# A minibinder on the strands of an EssD-like domain

The starting design was a 63-residue minibinder that sat against a stretch of beta sheet on its target, a type VII secretion system EssD-like domain-containing protein from Pseudomonadota.

Target sequence: MGLSDSGLHAKYRHNENGSLKSATAKIRTEDLGKGTSTNSSSRIFARNLGCEGDDAGHAIGNRLGGSGGKSNVFPQAPSVNRGEFRDFEGDVAESVKRGSNVIVRVVPQYDEGSTRPHSILYQARVDGSTESRIFLNPCSCNC

Starting binder: MKEALVKMINDVLEFLVEETEAERAIARKVKEGVYTVEATVGGKIYTYLLTVDEKLNTKLEEI

The two are predicted to dock like this:
């Protein structure tokens, strides 16, 4: 795992079409609250891969220390960005605050040939116990 | 559902292998929604209980 532009110990893989394949990170207490916001470059990147109404969603959440740069974003439905996905990120952050050893892995899921994920696999290992969840990423435009 | 379940179990095993550097990991069904997972790490076997609900939410715990 290498350092991201936010200092987070993160590893990113991208598909040949440029879309995010996976993001894995060890989240330390010192990473909390030190993520960076998306910028115009990462927002344009996400919109080109997804649709007009999508957010540039952090794979590794901002509050977990995740970068707002292109390496860590995917086209995310606003409802997902502000709902269940964010709530799960909050639970992970609380585990980090309590001093747990936390590793997260975020894997957007694509249909063949697509650059917009239809769902997100989110895995969190907390002190050797692992939870995995799927969050739908519904498209509200002409996907 | 069987294809999605198999994919989720494989995703769980892949994350486990990646994080523990296991030589291999295998899941065996105990009953509906419950599996044992054995990971071999440095020649030693570690055993986990994997539970999977109807929404494919999973929890993996060492036993």
């Amino acid at each position: 795992m290498g350092l991201s532009d936010s200092g987070l110990h993160a590893k990113y893989r991208h598909n040949e079409n440029g879309s995010l394949k996976s993001a894995t990170a060890k989240i330390r207490t010192e990473d909390l609250g030190k993520g960076t916001s998306t910028n115009s470059s990462s927002r344009i990147f996400a919109r080109n891969l997804g649709c007009e109404g999508d957010d540039a969603g952090h794979a590794i959440g901002n509050r977990l220390g995740g970068s707002g740069g292109k390496s860590n974003v995917f086209p995310q439905a606003p409802s997902v960005n502000r709902g269940e996905f964010r709530d799960f990120e909050g639970d992970v952050a609380e585990s980090v605050k309590r001093g747990s050893n936390v590793i997260v892995r975020v894997v957007p899921q694509y249909d063949e040939g697509s650059t917009r994920p239809h769902s997100i696999l989110y895995q969190a290992r907390v002190d050797g116990s692992t939870e995995s969840r799927i969050f739908l990423n519904p498209c509200s435009c002409n996907c | 559902m069987k294809e999605a379940l198999v994919k989720m179990i494989n995703d769980v095993l892949e994350f486990l292998v990646e994080e523990t550097e296991a030589e291999r990991a295998i899941a065996r069904k105990v009953k509906e929604g419950v599996y044992t997972v054995e990971a071999t790490v440095g020649g030693k076997i570690y055993t986990y209980l994997l539970t999977v609900d109807e929404k494919l939410n999973t929890k993996l715990e060492e036993i």

The binder's first helix lay across the sheet, with Met8 and Phe15 supplying nonpolar contact and Glu14 and Glu18 forming salt bridges to the target's Arg105. Its fourth strand ran alongside the target's Thr130 and Ser132, joined to them by backbone hydrogen bonds.

All structures here were predicted, and every verdict on binding was computed from them, not measured. Each mutant was made from the working design, meaning the best one up to that point, and compared with it.

## The strand and the far end of the helix

The first mutant changed the binder's asparagine 57 to methionine and threonine 58 to glutamate. Asn57 had rested against the target's Arg133, while Thr58 hydrogen-bonded to target Ser132 through both backbone and side chain. Set against the working design, its predicted binding was far inferior. No reliable placement emerged. The longer side chains may have disturbed the strand pairing, but neither could be blamed individually.

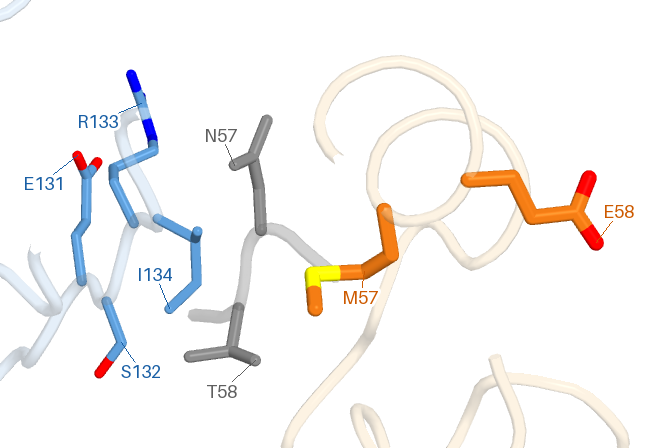
Asparagine 57 to methionine and threonine 58 to glutamate, laid onto the earlier pose near target Ser132 and Arg133, with old side chains gray, new ones orange and target residues blue. The close-ups each come from a single predicted structure, whose polar contacts are dashed; the discussion ignores those that don't recur across predictions.

Next came glutamate 19 to lysine with leucine 56 to phenylalanine. Glu19 had lain against the target's Ile103 and Arg125, and Leu56 only grazed its Ser132. Modelled recognition of the target was much poorer, and the binder's position became uncertain. Lysine could have been repelled by Arg125, though the bulkier phenylalanine was also a suspect.

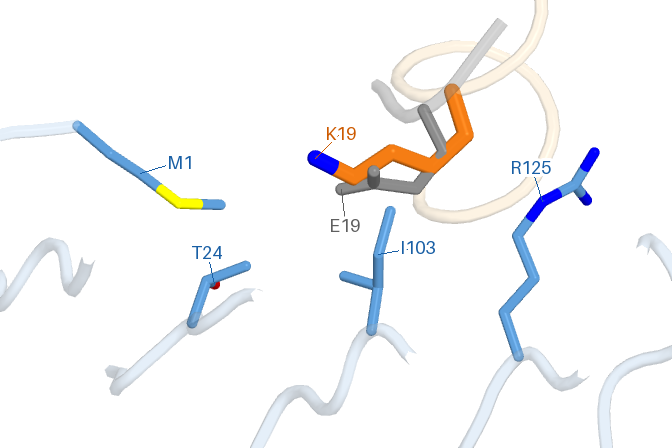
Glutamate 19 to lysine, with target Ile103 and Arg125.

## The middle of the helix and Arg105

Phenylalanine 15 to leucine altered a residue nestled among the target's Ile103, Arg105, Gln123, Arg125 and Thr130. This change gave a severely compromised predicted affinity, with no trustworthy model of the complex. Leucine is hydrophobic too, but probably could not cover a patch suited to a broad, flat ring.

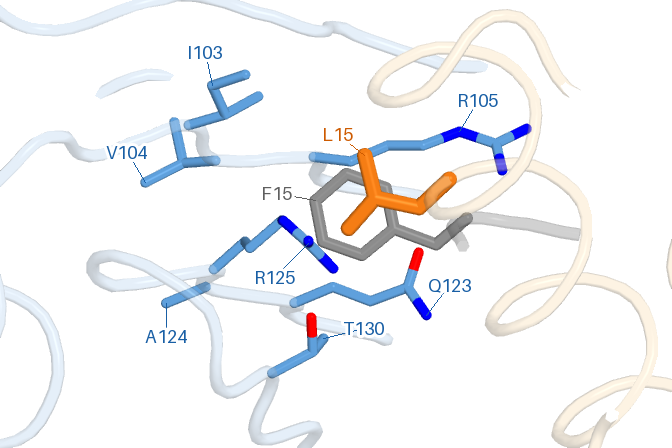
Phenylalanine 15 to leucine, with target Ile103, Arg105, Gln123, Arg125 and Thr130.

Glutamate 14 to glutamine took the charge off a salt-bridge partner of the target's Arg105. Compared with the working design, computed binding was inferior. Glutamine barely reached the arginine. Since the two side chains have nearly the same shape, the negative charge was probably what counted.

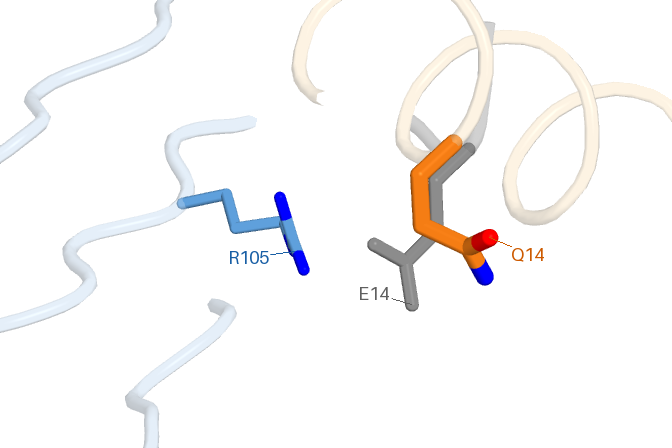
Glutamate 14 to glutamine, with target Arg105.

Phenylalanine 15 to methionine returned to the ring seated between the target's Ile103, Arg105 and their neighbours. Predicted recognition was again much poorer, and the binder could not be placed with confidence. A flexible nonpolar chain apparently replaced the ring no better than a branched one.

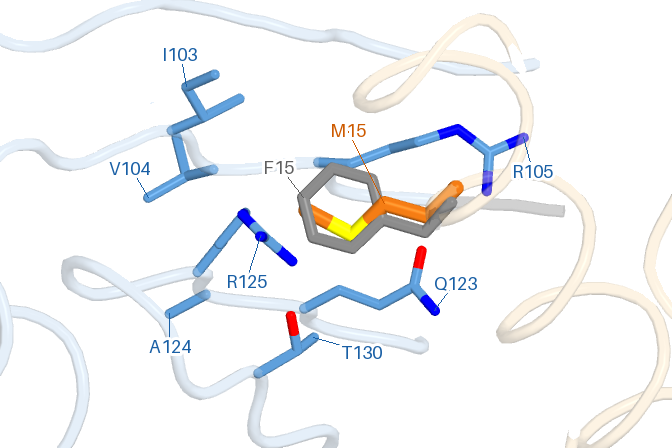
Phenylalanine 15 to methionine, with target Ile103, Arg105, Gln123, Arg125 and Thr130.

Another mutant combined glutamate 18 to lysine with glutamate 61 to aspartate. Glu18 had formed a salt bridge with the target's Arg105, and Glu61 had brushed its Ser129. Expected affinity was roughly conserved, so the working design stayed. Lys18 put a positive charge near Arg105, while Asp61 hydrogen-bonded to Ser129 and the binder's Leu60 gained contact with target Thr130. Either the salt bridge mattered little or those gains offset its loss.

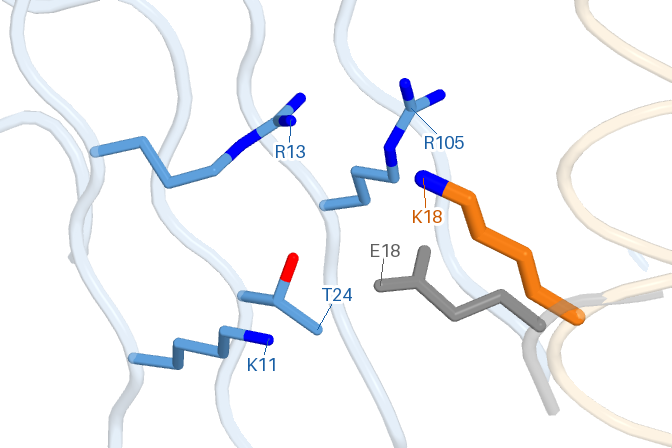
Glutamate 18 to lysine, with target Thr24 and Arg105.

## Around Ser132 and Leu121

Threonine 58 to serine removed a methyl group from the residue whose backbone and hydroxyl both bonded to the target's Ser132. Against the working design, predicted binding was superior, and the change was carried forward. Ser58 kept only the backbone-to-backbone bond, so the contacts did not explain the gain. The smaller residue may have let the strands settle together more comfortably.

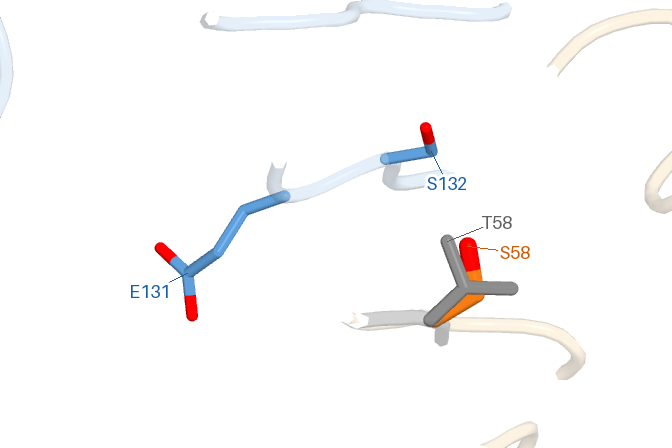
Threonine 58 to serine, with target Glu131 and Ser132.

Aspartate 11 to glutamate was then paired with glutamate 19 to glutamine. Asp11 had touched the target's Leu121 and made a backbone hydrogen bond with its Gln123, and Glu19 had leaned on target Ile103 and Arg125. Modelled recognition was better, and both changes joined Ser58 in the working design.

Both positions kept their contacts, and Glu11 added a salt bridge to target Arg105, although the binder's Lys7 lost its hydrogen bond to target Gln109. Glutamate's extra methylene plausibly supplied the reach for that bridge, but neither change was tested alone.

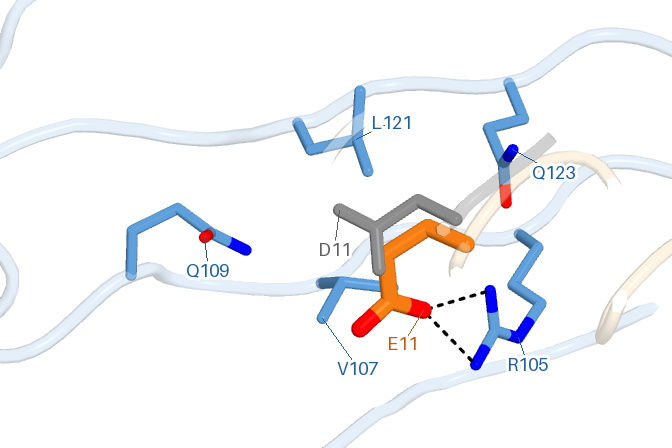
Aspartate 11 to glutamate, with target Arg105, Leu121 and Gln123.

Methionine 8 to leucine shortened a side chain spanning the target's Leu121, Ser132 and Ile134. Predicted affinity was essentially conserved, and the change was not adopted. Leu8 held on to Leu121 alone, while a salt bridge appeared between the binder's Glu14 and target Arg13. The full reach of methionine seemed dispensable.

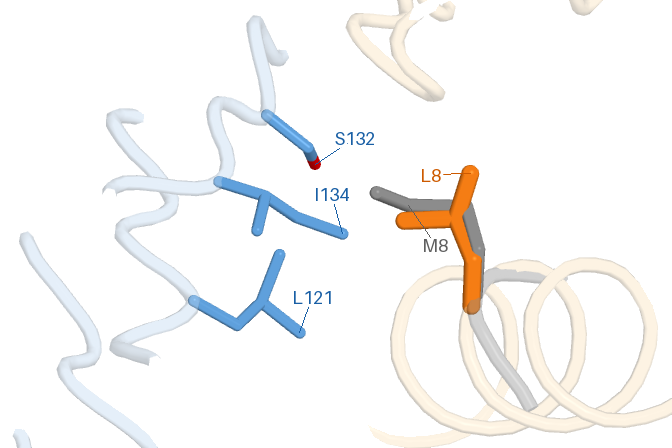
Methionine 8 to leucine, with target Leu121, Ser132 and Ile134.

## Both sides of the interface

Glutamate 14 to tryptophan arrived with serine 58 to leucine. Glu14 had lain along the target's Arg105 in a salt bridge, and Ser58 had paired with the backbone of target Ser132. Computed binding was inferior to the working design's.

Trp14 still touched Arg105 but had no charge to offer, and Leu58 kept the backbone bond. The binder's Met8 lost contact with Ser132, and its Asn57 lost a hydrogen bond to the target's Ile134 backbone. The missing salt bridge fitted the Gln14 result, though crowding by leucine could have contributed.

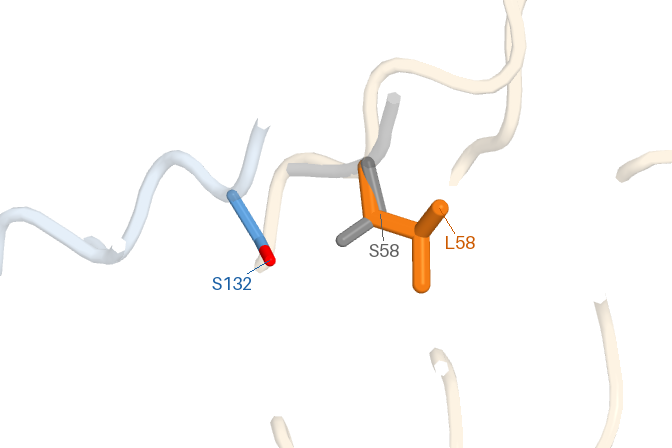
Serine 58 to leucine, with target Ser132.

Methionine 8 to glutamine and phenylalanine 15 to isoleucine altered both of the helix's main nonpolar contacts, the first around target Leu121 and Ile134, the second around target Ile103 and Arg105. Predicted recognition was far poorer, with no dependable docking arrangement. Losing the ring had been enough in earlier mutants, so this said little about glutamine at position 8.

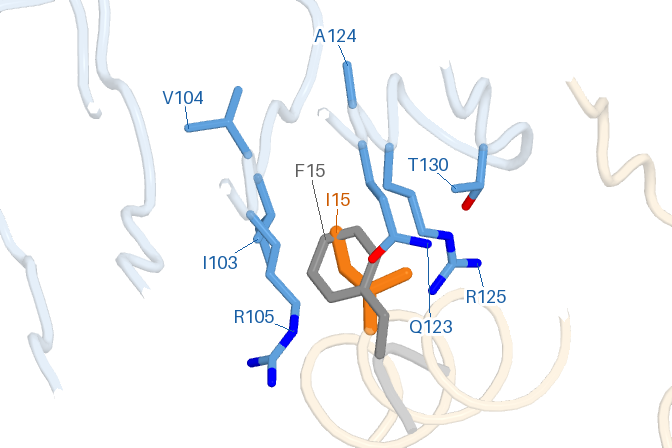
Phenylalanine 15 to isoleucine, with target Ile103, Arg105, Gln123, Arg125 and Thr130.

Glutamate 18 to glutamine neutralized a residue that by now only skimmed the target's Thr24 and Arg105. Expected affinity was about the same, and Glu18 stayed. Gln18 made the same faint contacts, suggesting that charge mattered little at this peripheral position.

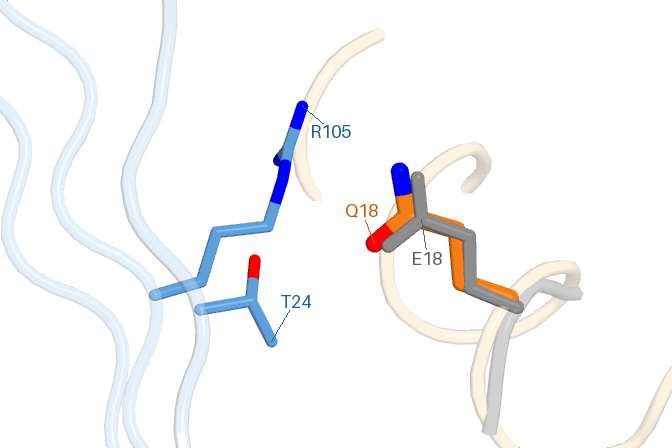
Glutamate 18 to glutamine, with target Thr24 and Arg105.

The following mutant carried phenylalanine 15 to tyrosine and asparagine 57 to phenylalanine. Phe15 had occupied its usual patch by target Ile103, while Asn57 touched target Arg133 and hydrogen-bonded to the Ile134 backbone. Next to the working design, modelled binding was far inferior, and no convincing complex formed. Tyrosine's hydroxyl may not have fitted, or the strand may have needed asparagine's polar side chain. The pairing left that open.

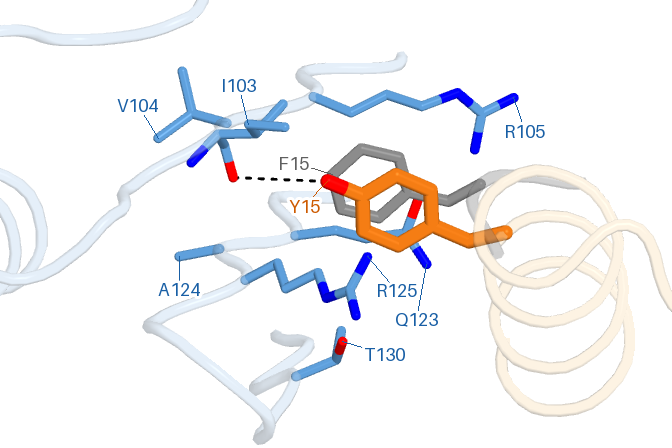
Phenylalanine 15 to tyrosine, with target Ile103, Arg105, Gln123, Arg125 and Thr130.

## The patch around Ile134

Methionine 8 to leucine reappeared, this time with glutamate 18 to aspartate. Met8 had covered the target's Leu121, Ser132 and Ile134, while Glu18 hardly met its Thr24 and Arg105. Predicted recognition was intact but no better, and neither change was kept. Leu8 only brushed Leu121 and Ser132, Asp18 made no lasting contact, and the binder's Asn57 lost its bond to Ile134. Both altered positions again appeared forgiving.

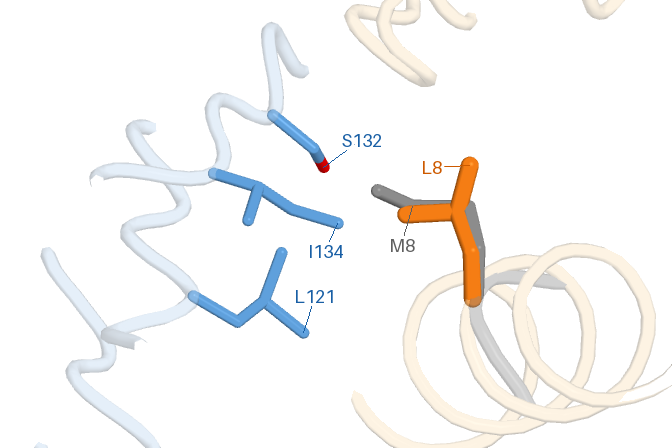
Methionine 8 to leucine, with target Leu121, Ser132 and Ile134.

Leucine 56 to methionine swapped a residue that now rested on the target's Ile134. Computed affinity was conserved, leaving the working design as it was. Met56 kept that contact, although the binder's Met8 drew away from target Leu121 and Ser132. Either nonpolar chain seemed adequate beside the isoleucine.

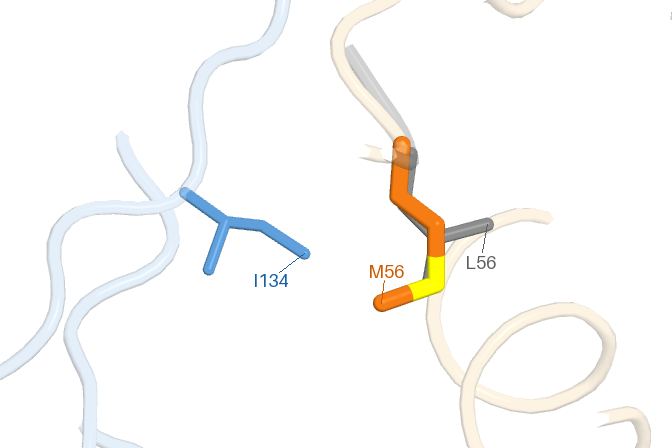
Leucine 56 to methionine, with target Ile134.

## Beside Thr130

Valine 12 to glutamine lengthened a helix residue that had only lightly touched the target's Gln123 and Ser132. Its predicted binding was inferior to the working design's. Yet Gln12 pressed against target Thr130 and Ser132, hydrogen-bonding to the backbone of the former and to the latter. These added contacts did not explain the loss. Perhaps burying a larger polar group beside the paired strands cost more than the bonds returned.

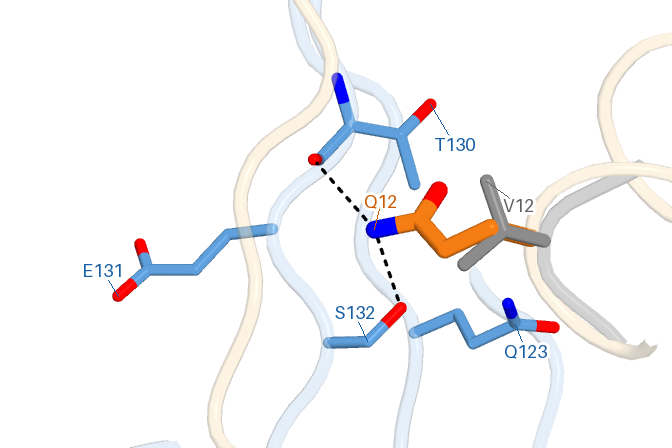
Valine 12 to glutamine, with target Gln123, Thr130 and Ser132.

Leucine 60 to asparagine changed a residue whose backbone paired with that of the target's Thr130. Modelled recognition was much poorer, and the binder had no credible placement. Asparagine could in principle make the same backbone bond, but it is polar and a poor strand former, so it may have unsettled the strand that presented it.

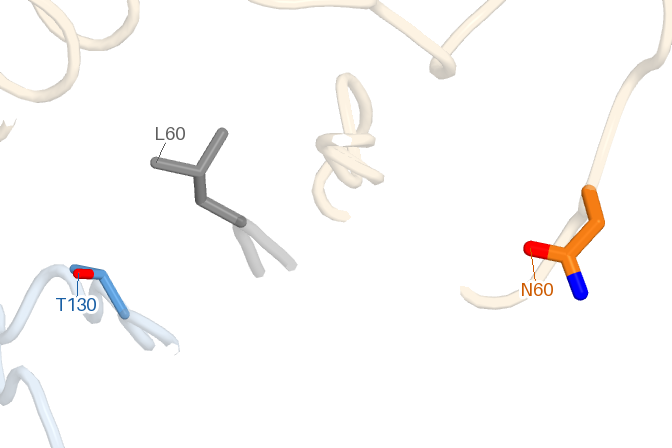
Leucine 60 to asparagine, laid onto the earlier pose beside target Thr130.

## What this target wants from a binder

The best design overall carried threonine 58 to serine, aspartate 11 to glutamate and glutamate 19 to glutamine. It had a confidently modelled interface and was predicted to bind far better than the starting design.

Final binder: MKEALVKMINEVLEFLVEQTEAERAIARKVKEGVYTVEATVGGKIYTYLLTVDEKLNSKLEEI

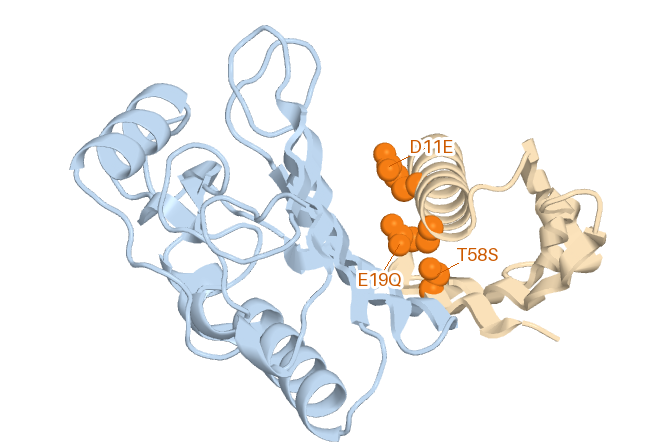
The final complex, with the target pale blue, the binder pale orange and the side chains that differ from the start as orange spheres.

On the binder's helix, the predictions favored phenylalanine at position 15, seated among the target's Ile103, Arg105, Gln123, Arg125 and Thr130. They favored negative charge facing target Arg105, most clearly from Glu14 and probably from Glu11 too. Glutamine served at position 19, and valine was preferred to glutamine at 12.

On the binder's strand, they favored backbone pairing with target Thr130 and Ser132, with a small serine at 58 and leucine at 60. Asn57 was worth keeping, though it was never changed alone. Positions 8 and 56 accepted either leucine or methionine, and position 18 tolerated varied polar residues.

The predictions argued against replacing the Phe15 ring with an aliphatic chain, neutralizing Glu14, or putting asparagine at 60. Lysine at 19 and long side chains at 58 were also suspect, although they appeared only alongside other changes.